# Shaping a nanobody against a UspA domain

The target, a UspA domain-containing protein from Olavius sp. associated proteobacterium Delta 1: MFNRILVALKFGPASLHALKKALELARVSDADLHIFHAQDYTFQETDENDPEFVEIKKKTEIYYADEIEPLLGSLANVTFKSQPADPALHICKLAHMLPADLIVLGCHQLAEKISMGRLDYVGVTILEKAPCPVMLVPFNDR

The starting binder, a 113-residue nanobody: EVQLVESGGGVVQPGGSLRLSCVASRIHYNLDMMAWYRQTPGNQRDWLATIISGDIAIYADSVKGRFTVSRDNAKNTVYLQMNSLRPEDTALYYCRDSRKNYWGQGTLVTVSS

The predicted pose of the binder on its target:
Amino acid sequence: MFNRILVALKFGPASLHALKKALELARVSDADLHIFHAQDYTFQETDENDPEFVEIKKKTEIYYADEIEPLLGSLANVTFKSQPADPALHICKLAHMLPADLIVLGCHQLAEKISMGRLDYVGVTILEKAPCPVMLVPFNDR
Amino acid sequence: EVQLVESGGGVVQPGGSLRLSCVASRIHYNLDMMAWYRQTPGNQRDWLATIISGDIAIYADSVKGRFTVSRDNAKNTVYLQMNSLRPEDTALYYCRDSRKNYWGQGTLVTVSS
């Protein structure tokens, strides 16, 4: 069904919920799962020893170990990559280069501003530029 | 243009606490990647803490466990709660929008007997 699934990951429960759905698909399809987390692009030119950037990398590693790795189970072909990037452009670039046959991303709705399940700007850009199908996984605000 | 205004600085005894505020002048300001720095005379600004997204934050080793960042989106405000203050925490404290490289004017914190 799918061979290479790409997950766009943010910190938070909506994105973890989307990752869980992608894992279900990867298991039944025996697919490779690629997880990408875009760090803030302002770190692109930052010294690798800059204390703030060091702490960003540590926090990302801890988040992976605590929140993501336990979900993976025995799935053999999982990659996780985190780097400074524009999230929408880099996800679409990765999807082209792998190539990915599915992009998975979460949809998180803030109740106060808009009652409908509206995508943020990053999500809209991915839908417009993706070279493959995109699956949106909605999350109830929790 | 957006202005960042720090407040809450003052004089406190060692072991004391202070809460600094940083208010952005534009409503609905995106507070992700708001950071706190401090500077002593003759030195570069030192990074202390950053709110990455939501309520997730990172801290420099020198302040872990003593300082906590938080935010109130309705007030366009980021806070720095400083506990167990030491004389070496005496500095001019700045907030920064790291994404646009905007800095506040700073608020002075003095920790002395």
């Amino acid at each position: 069904m799918f061979n290479r699934i790409l997950v766009a990951l943010k910190f938070g429960p909506a994105s973890l919920h989307a990752l869980k759905k992608a894992l279900e698909l990867a298991r039944v399809s025996d697919a490779d799962l690629h997880i990408f987390h875009a760090q803030d692009y302002t770190f692109q030119e930052t010294d690798e020893n800059d204390p703030e950037f060091v702490e960003i990398k540590k926090k990302t590693e801890i988040y992976y170990a605590d929140e993501i790795e336990p979900l993976l189970g025995s799935l053999a072909n999982v990659t996780f990559k985190s780097q400074p990037a524009d999230p929408a452009l880099h996800i679409c670039k990765l999807a082209h280069m792998l190539p990915a046959d599915l992009i998975v991303l979460g949809c998180h709705q803030l109740a106060e501003k808009i009652s409908m399940g509206r995508l943020d700007y990053v999500g809209v850009t991915i839908l417009e530029k993706a070279p493959c199908p995109v699956m949106l996984v909605p999350f109830n605000d929790r | 243009e957006v202005q960042l205004v720090e407040s809450g600085g003052g004089v406190v005894q060692p072991g004391g606490s202070l809460r600094l505020s940083c208010v952005a002048s534009r409503i609905h300001y995106n507070l992700d990647m708001m950071a706190w720095y401090r500077q002593t005379p003759g030195n570069q600004r030192d990074w202390l803490a950053t709110i990455i997204s939501g309520d997730i934050a990172i801290y420099a080793d020198s302040v872990k466990g003593r300082f906590t960042v938080s935010r109130d989106n309705a007030k366009n405000t980021v806070y720095l709660q400083m506990n167990s203050l030491r004389p070496e925490d005496t500095a001019l404290y700045y907030c920064r929008d790291s994404r646009k490289n905007y800095w506040g004017q700073g608020t002075l914190v003095t920790v002395s007997s």

The site combines a target loop bearing K10 and F11, the stretch around D40 and F43, and a helix carrying P51, E52, E55, I56 and K59. Initially, binder M33 lies against target D40 and F43, while binder W47, T50, I52 and I58 line the helix and binder I56 spans target F11 and K59. Both chains are numbered sequentially, without an antibody numbering scheme.

All structures and binding outcomes here come from computation, and none has been measured. Each step mutates the template, meaning the best design so far, and only a predicted improvement replaces it.

## CDR2 and CDR3 around the target's helices

Q: Binder I58 rests on target E55, I56 and K59. After I58->T, does the nanobody bind more or less avidly?

A: Apparently neither; predicted binding looks about the same, and the template stays. The binder adopts a different pose, with T58 against target D66, so the tie does not show that threonine can do isoleucine's job on the original surface.

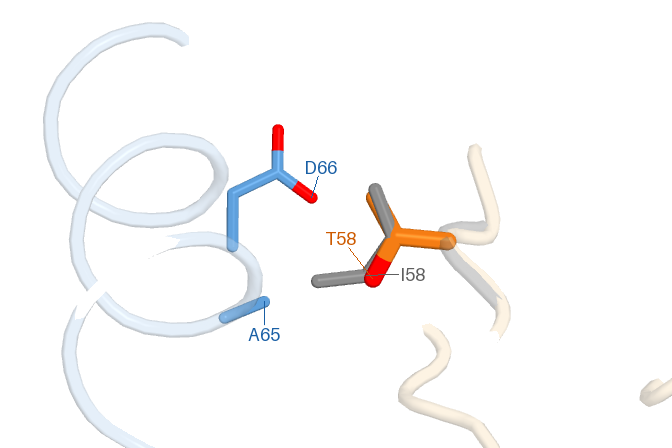
I58->T near target A65 and D66, with the old binder laid onto the new pose; in close-ups the old side chain is gray, the new one orange and target residues blue. The close-ups each come from a single predicted structure, whose polar contacts are dashed; the text counts only contacts that most of the models share.

Q: Binder A57 grazes target K59, and binder I58 lies along the helix. Briefly, what do A57->W and I58->R do to binding?

A: They impair it severely in the prediction, and no reliable pose emerges. Tryptophan may crowd CDR2, or arginine may be repelled by target K58 and K59; the two effects cannot be separated.

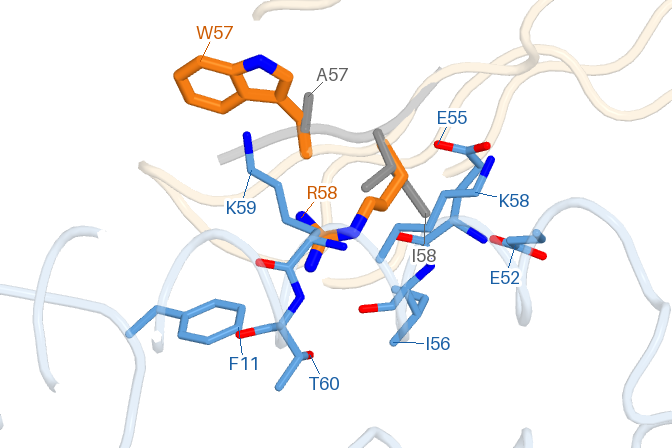
A57->W and I58->R, laid onto the template's pose, near target F11, E55, I56, K58 and K59.

Q: Binder T50 hydrogen-bonds to target E52, and binder S53 brushes target F11. Is the variant with T50->E and S53->N a stronger or weaker binder than the template?

A: Weaker, as modelled. The pose changes, with binder E50 forming a salt bridge to target K59 and binder N53 meeting target G12 and P13. Plausibly, putting an acid opposite target E52 pushes the binder into a poorer arrangement.

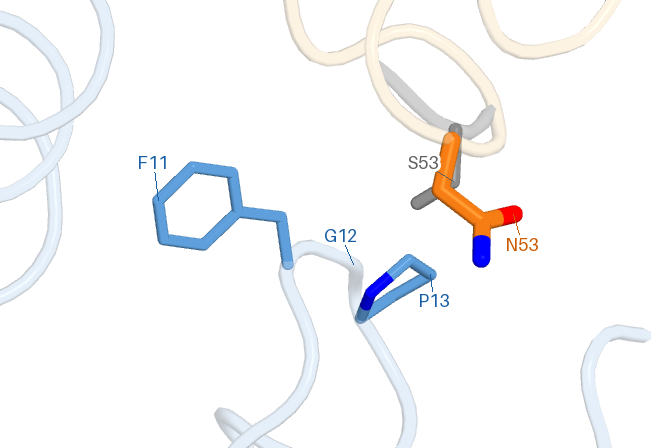
S53->N near target F11, G12 and P13, with the old binder laid onto the new pose.

Q: Binder A57 just reaches target K59, and binder R99 skims target D40 and T42. After A57->G and R99->Q, does the nanobody bind more or less avidly?

A: More avidly, the prediction suggests, and both mutations enter the template. Their own contacts stay marginal, but binder S53 now rests on target F11, and binder G54 makes a backbone-to-backbone hydrogen bond with it. Glycine's flexibility may let CDR2 settle against the target loop, although Q99 could also contribute.

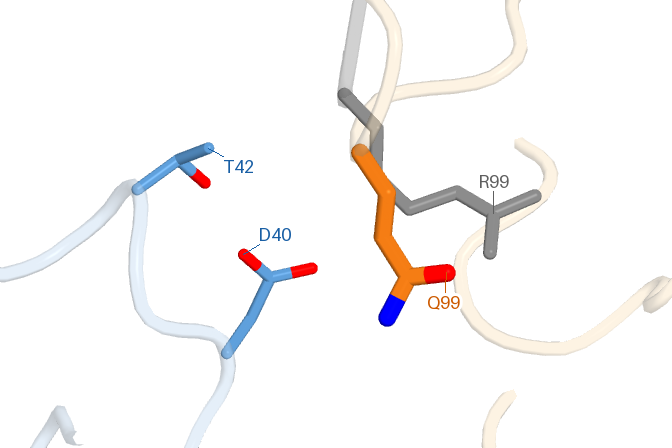
R99->Q beside target D40 and T42.

Q: Binder S98 lightly touches target T42 and E52. In brief, how does S98->T affect binding?

A: It sharply impairs predicted binding, leaving no dependable pose. Threonine adds only a methyl group, so this position may have little room for a branch next to the backbone.

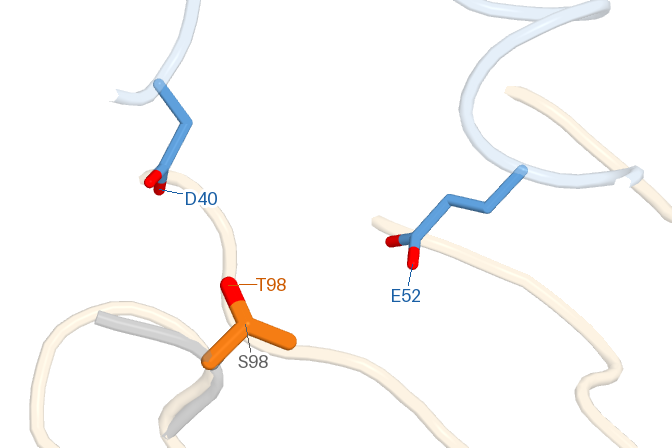
S98->T, laid onto the template's pose, near target D40 and E52.

## CDR1 and the flanks of CDR2

Q: Binder D32 forms a salt bridge with target K10, and binder A35 grazes target E52. Is the variant with D32->L and A35->F stronger or weaker than the template?

A: Much weaker, by prediction, and it cannot be placed with confidence. Leucine cannot keep the salt bridge, and phenylalanine brings a nonpolar ring toward a carboxylate. Either could explain the loss.

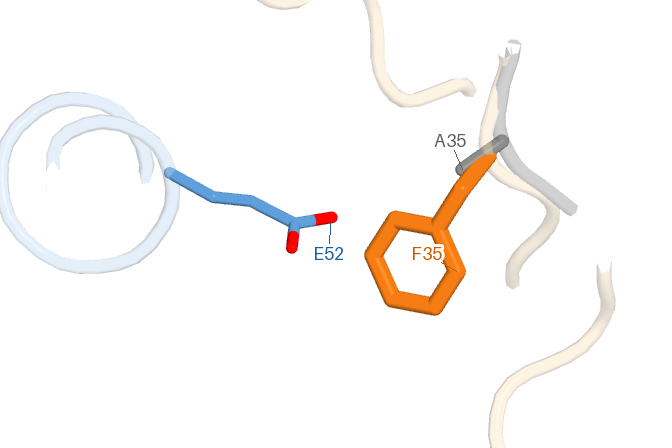
A35->F, laid onto the template's pose, beside target E52.

Q: Binder Y59 has only glancing contact with target E55. After Y59->K, does the nanobody bind more or less avidly?

A: Far less avidly, as computed. The lysine still hardly reaches E55, and the backbone bond between binder G54 and target F11 disappears. The tyrosine may help hold CDR2 in shape, a role its direct contacts would not reveal.

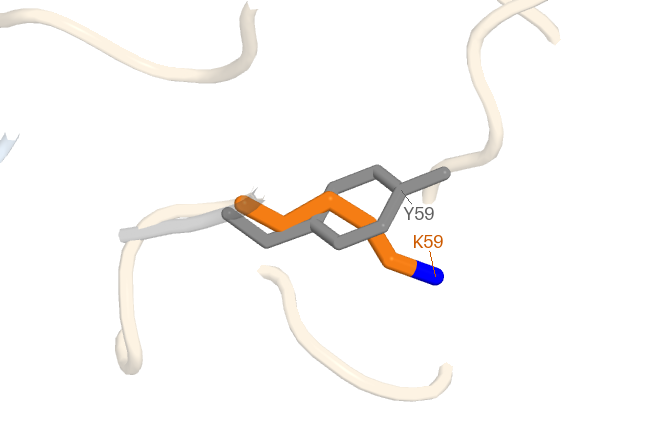
Y59->K, with no target residue near enough to draw.

Q: Binder A35 skims target E52, while binder S53 nestles against target K10 and F11 and hydrogen-bonds to the F11 backbone. Briefly, what do A35->I and S53->G do to binding?

A: They are predicted to impair it greatly, and no convincing pose remains. Glycine lacks serine's hydroxyl, and isoleucine offers the nearby acid no polar partner, so both mutations are suspects.

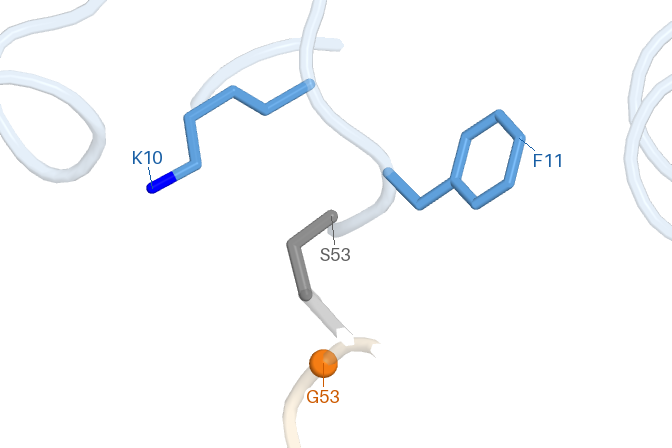
S53->G, laid onto the template's pose, near target K10 and F11.

Q: Binder Y59 sits at the fringe of target E55. Is the Y59->R variant stronger or weaker than the template?

A: Far weaker in the model. Like lysine, arginine gains no salt bridge to E55, and binder G54 again loses its bond to target F11. The repeat supports a structural role for the tyrosine and shows that a positive charge near an acid need not pair with it.

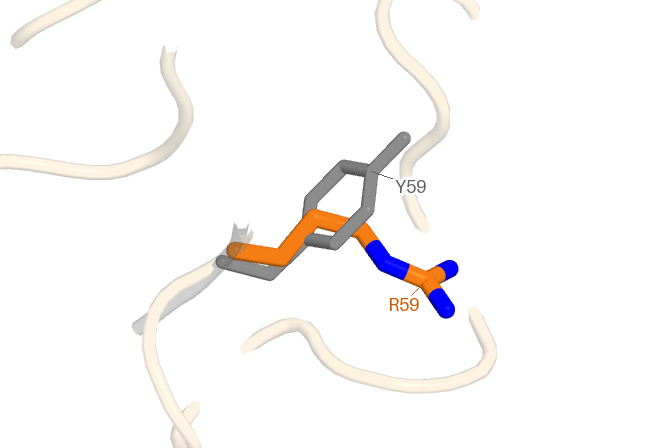
Y59->R, with no target residue close enough to appear.

Q: Binder M33 lies against target D40, F43 and I56, and binder I52 against target F11. After M33->W and I52->L, does the nanobody bind more or less avidly?

A: More avidly, it seems from the prediction, and both join the template. W33 keeps methionine's partners and adds target Q39, while L52 stays on F11. The broad indole ring probably covers this surface more fully, though neither mutation is tested alone.

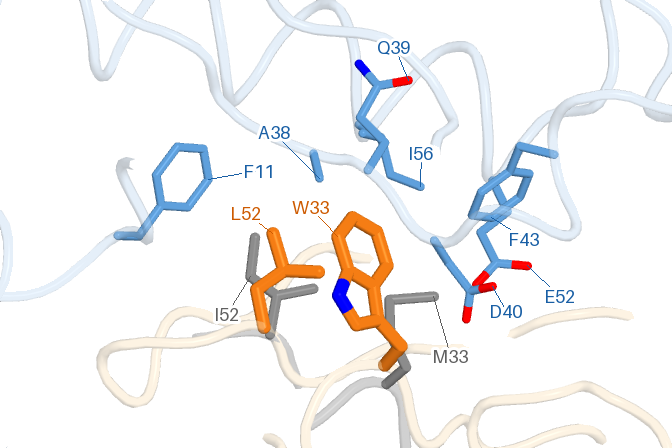
M33->W and I52->L among target F11, Q39, D40, F43 and I56.

## CDR1 and CDR2 facing target K10, F11 and E52

Q: Binder D32 pairs with target K10, whereas binder K100 has no lasting target contact. In short, how do D32->Y and K100->R affect binding?

A: They impair modelled binding badly. Neither new residue engages the target steadily, binder W33 loses target F43, and binder S53 loses target K10. The salt bridge may have been steadying these neighboring contacts.

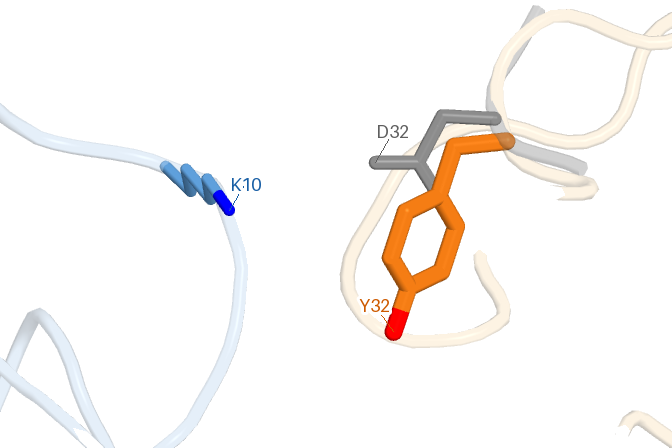
D32->Y beside target K10.

Q: Binder D32 holds target K10, and binder L52 leans on target F11. Is the variant with D32->R and L52->S stronger or weaker than the template?

A: Much weaker, as predicted, with no trustworthy pose. Arginine would set one positive charge against another, and serine would withdraw nonpolar surface from the phenylalanine. Both may hurt.

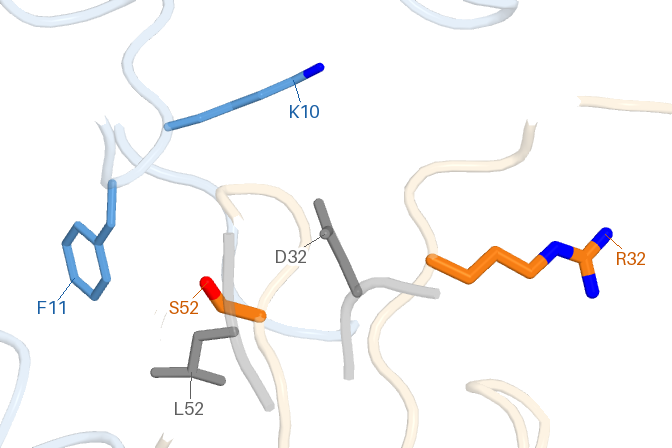
D32->R and L52->S near target K10 and F11.

Q: Binder H28 makes no persistent contact with the target. After H28->G, does the nanobody bind more or less avidly?

A: Apparently neither; computed binding is about level, so H28 stays. G28 is likewise unengaged. Elsewhere, target E52 gains a hydrogen bond from binder Y37 and a salt bridge from binder R96, and the contacts do not explain why no benefit follows.

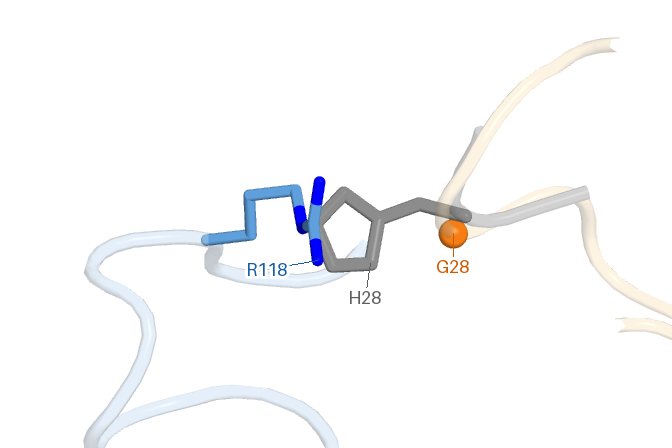
H28->G with target R118.

Q: Binder T50 hydrogen-bonds to target E52. Briefly, what does T50->N do to binding?

A: It impairs predicted binding heavily, and the binder finds no secure pose. Asparagine can also donate hydrogen bonds, so polarity alone seems insufficient; threonine's shorter reach and branched shape probably matter.

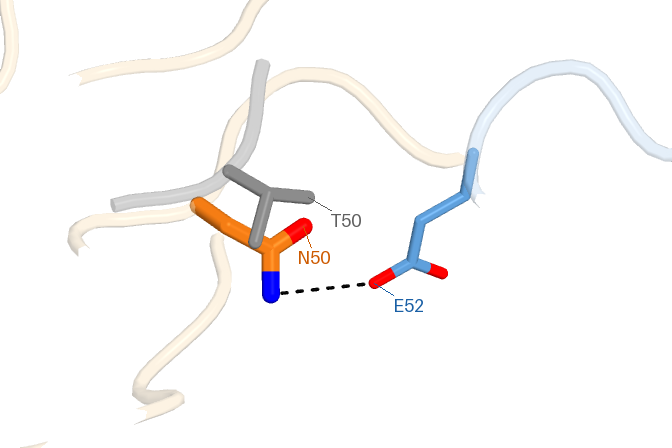
T50->N beside target E52.

Q: Binder D32 pairs with target K10, and binder S53 touches K10 while bonding to the backbone of target F11. Is the variant with D32->E and S53->G stronger or weaker than the template?

A: Weaker, by prediction. E32 only brushes K10, and G53 only skims target F11 and G12. The charge survives but the salt bridge does not, perhaps because glutamate is too long or because glycine loosens the fit nearby.

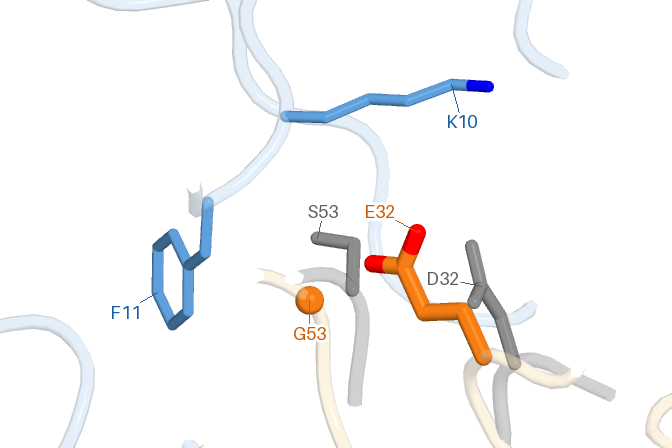
D32->E and S53->G near target K10 and F11.

Q: Binder S53 fits against target K10 and F11, bonded to the latter's backbone. After S53->W, does the nanobody bind more or less avidly?

A: Far less avidly in the prediction, which yields no reliable pose. Tryptophan is probably too large for a spot where a small hydroxyl approaches the target's main chain.

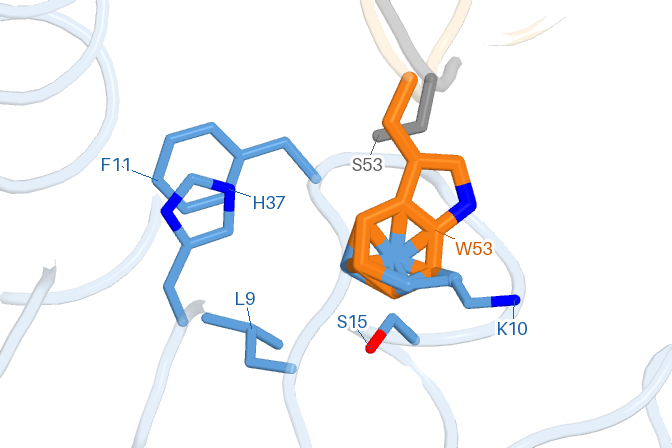
S53->W among target L9, K10, F11, S15 and H37.

## The acidic patch around target D40 and E52

Q: Binder A35 scarcely reaches target E52. In brief, how does A35->K affect binding?

A: It improves predicted binding and enters the template. K35 lies along E52 and forms salt bridges with both it and target D40. Binder L52 also gains contact with target I56, and binder Q99 with D40, although binder K64 now sits near the like charge of target K58. Lysine's long, flexible chain appears to deliver its charge to both acids, which phenylalanine and isoleucine could not do.

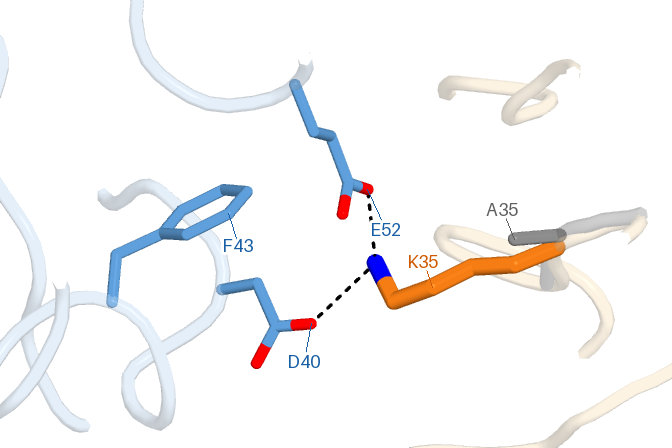
A35->K among target D40, F43 and E52.

Q: Binder T50 bonds to target E52, and binder Y59 grazes target E55. Is the variant with T50->H and Y59->R stronger or weaker than the template?

A: Far weaker, as modelled, with no credible pose. Histidine may be too bulky to reproduce threonine's bond, but Y59->R is damaging alone in an earlier step, so histidine's share is unknown.

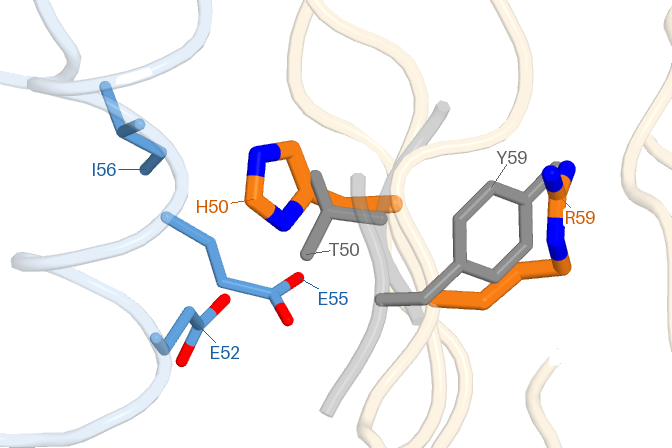
T50->H and Y59->R, laid onto the template's pose, near target E52, E55 and I56.

## The whole interface

The best design overall is: EVQLVESGGGVVQPGGSLRLSCVASRIHYNLDWMKWYRQTPGNQRDWLATILSGDIGIYADSVKGRFTVSRDNAKNTVYLQMNSLRPEDTALYYCRDSQKNYWGQGTLVTVSS

It carries M33->W, A35->K, I52->L, A57->G and R99->Q. It is predicted to bind far better than the starting nanobody, with a confidently modelled interface.

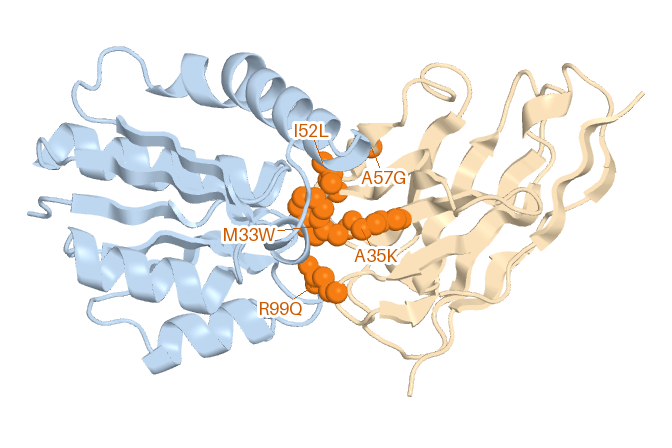
The final complex, with the target pale blue, the binder pale orange and side chains that differ from the start as orange spheres.

At the target's acidic patch, the predictions favor a lysine at binder position 35 that reaches both D40 and E52, supported by well-fitted polar groups. Binder T50 hydrogen-bonds to target E52, binder S98 and Q99 to target D40, and Q99 also makes a backbone hydrogen bond with target Y41.

At the target loop, they favor binder D32 opposite K10, a small hydroxyl at binder position 53, and a CDR2 shape that lets binder G54 bond to the F11 backbone. Binder G57 and Y59 may sustain that shape.

Nonpolar side chains supply the packing. Binder W33 covers target Q39, D40, F43 and I56, binder L52 and I56 link target F11 to the helix, and binder W47 and I58 lie along it.

The predictions argue against bulk at binder position 53, a positive charge at 59, and even the modest mutations T50->N and S98->T. Every variant lacking D32 or bearing a larger nonpolar residue at 35 also fares worse, though always alongside a second mutation. Added charge appears to pay only where it can reach its partner without disturbing the loops.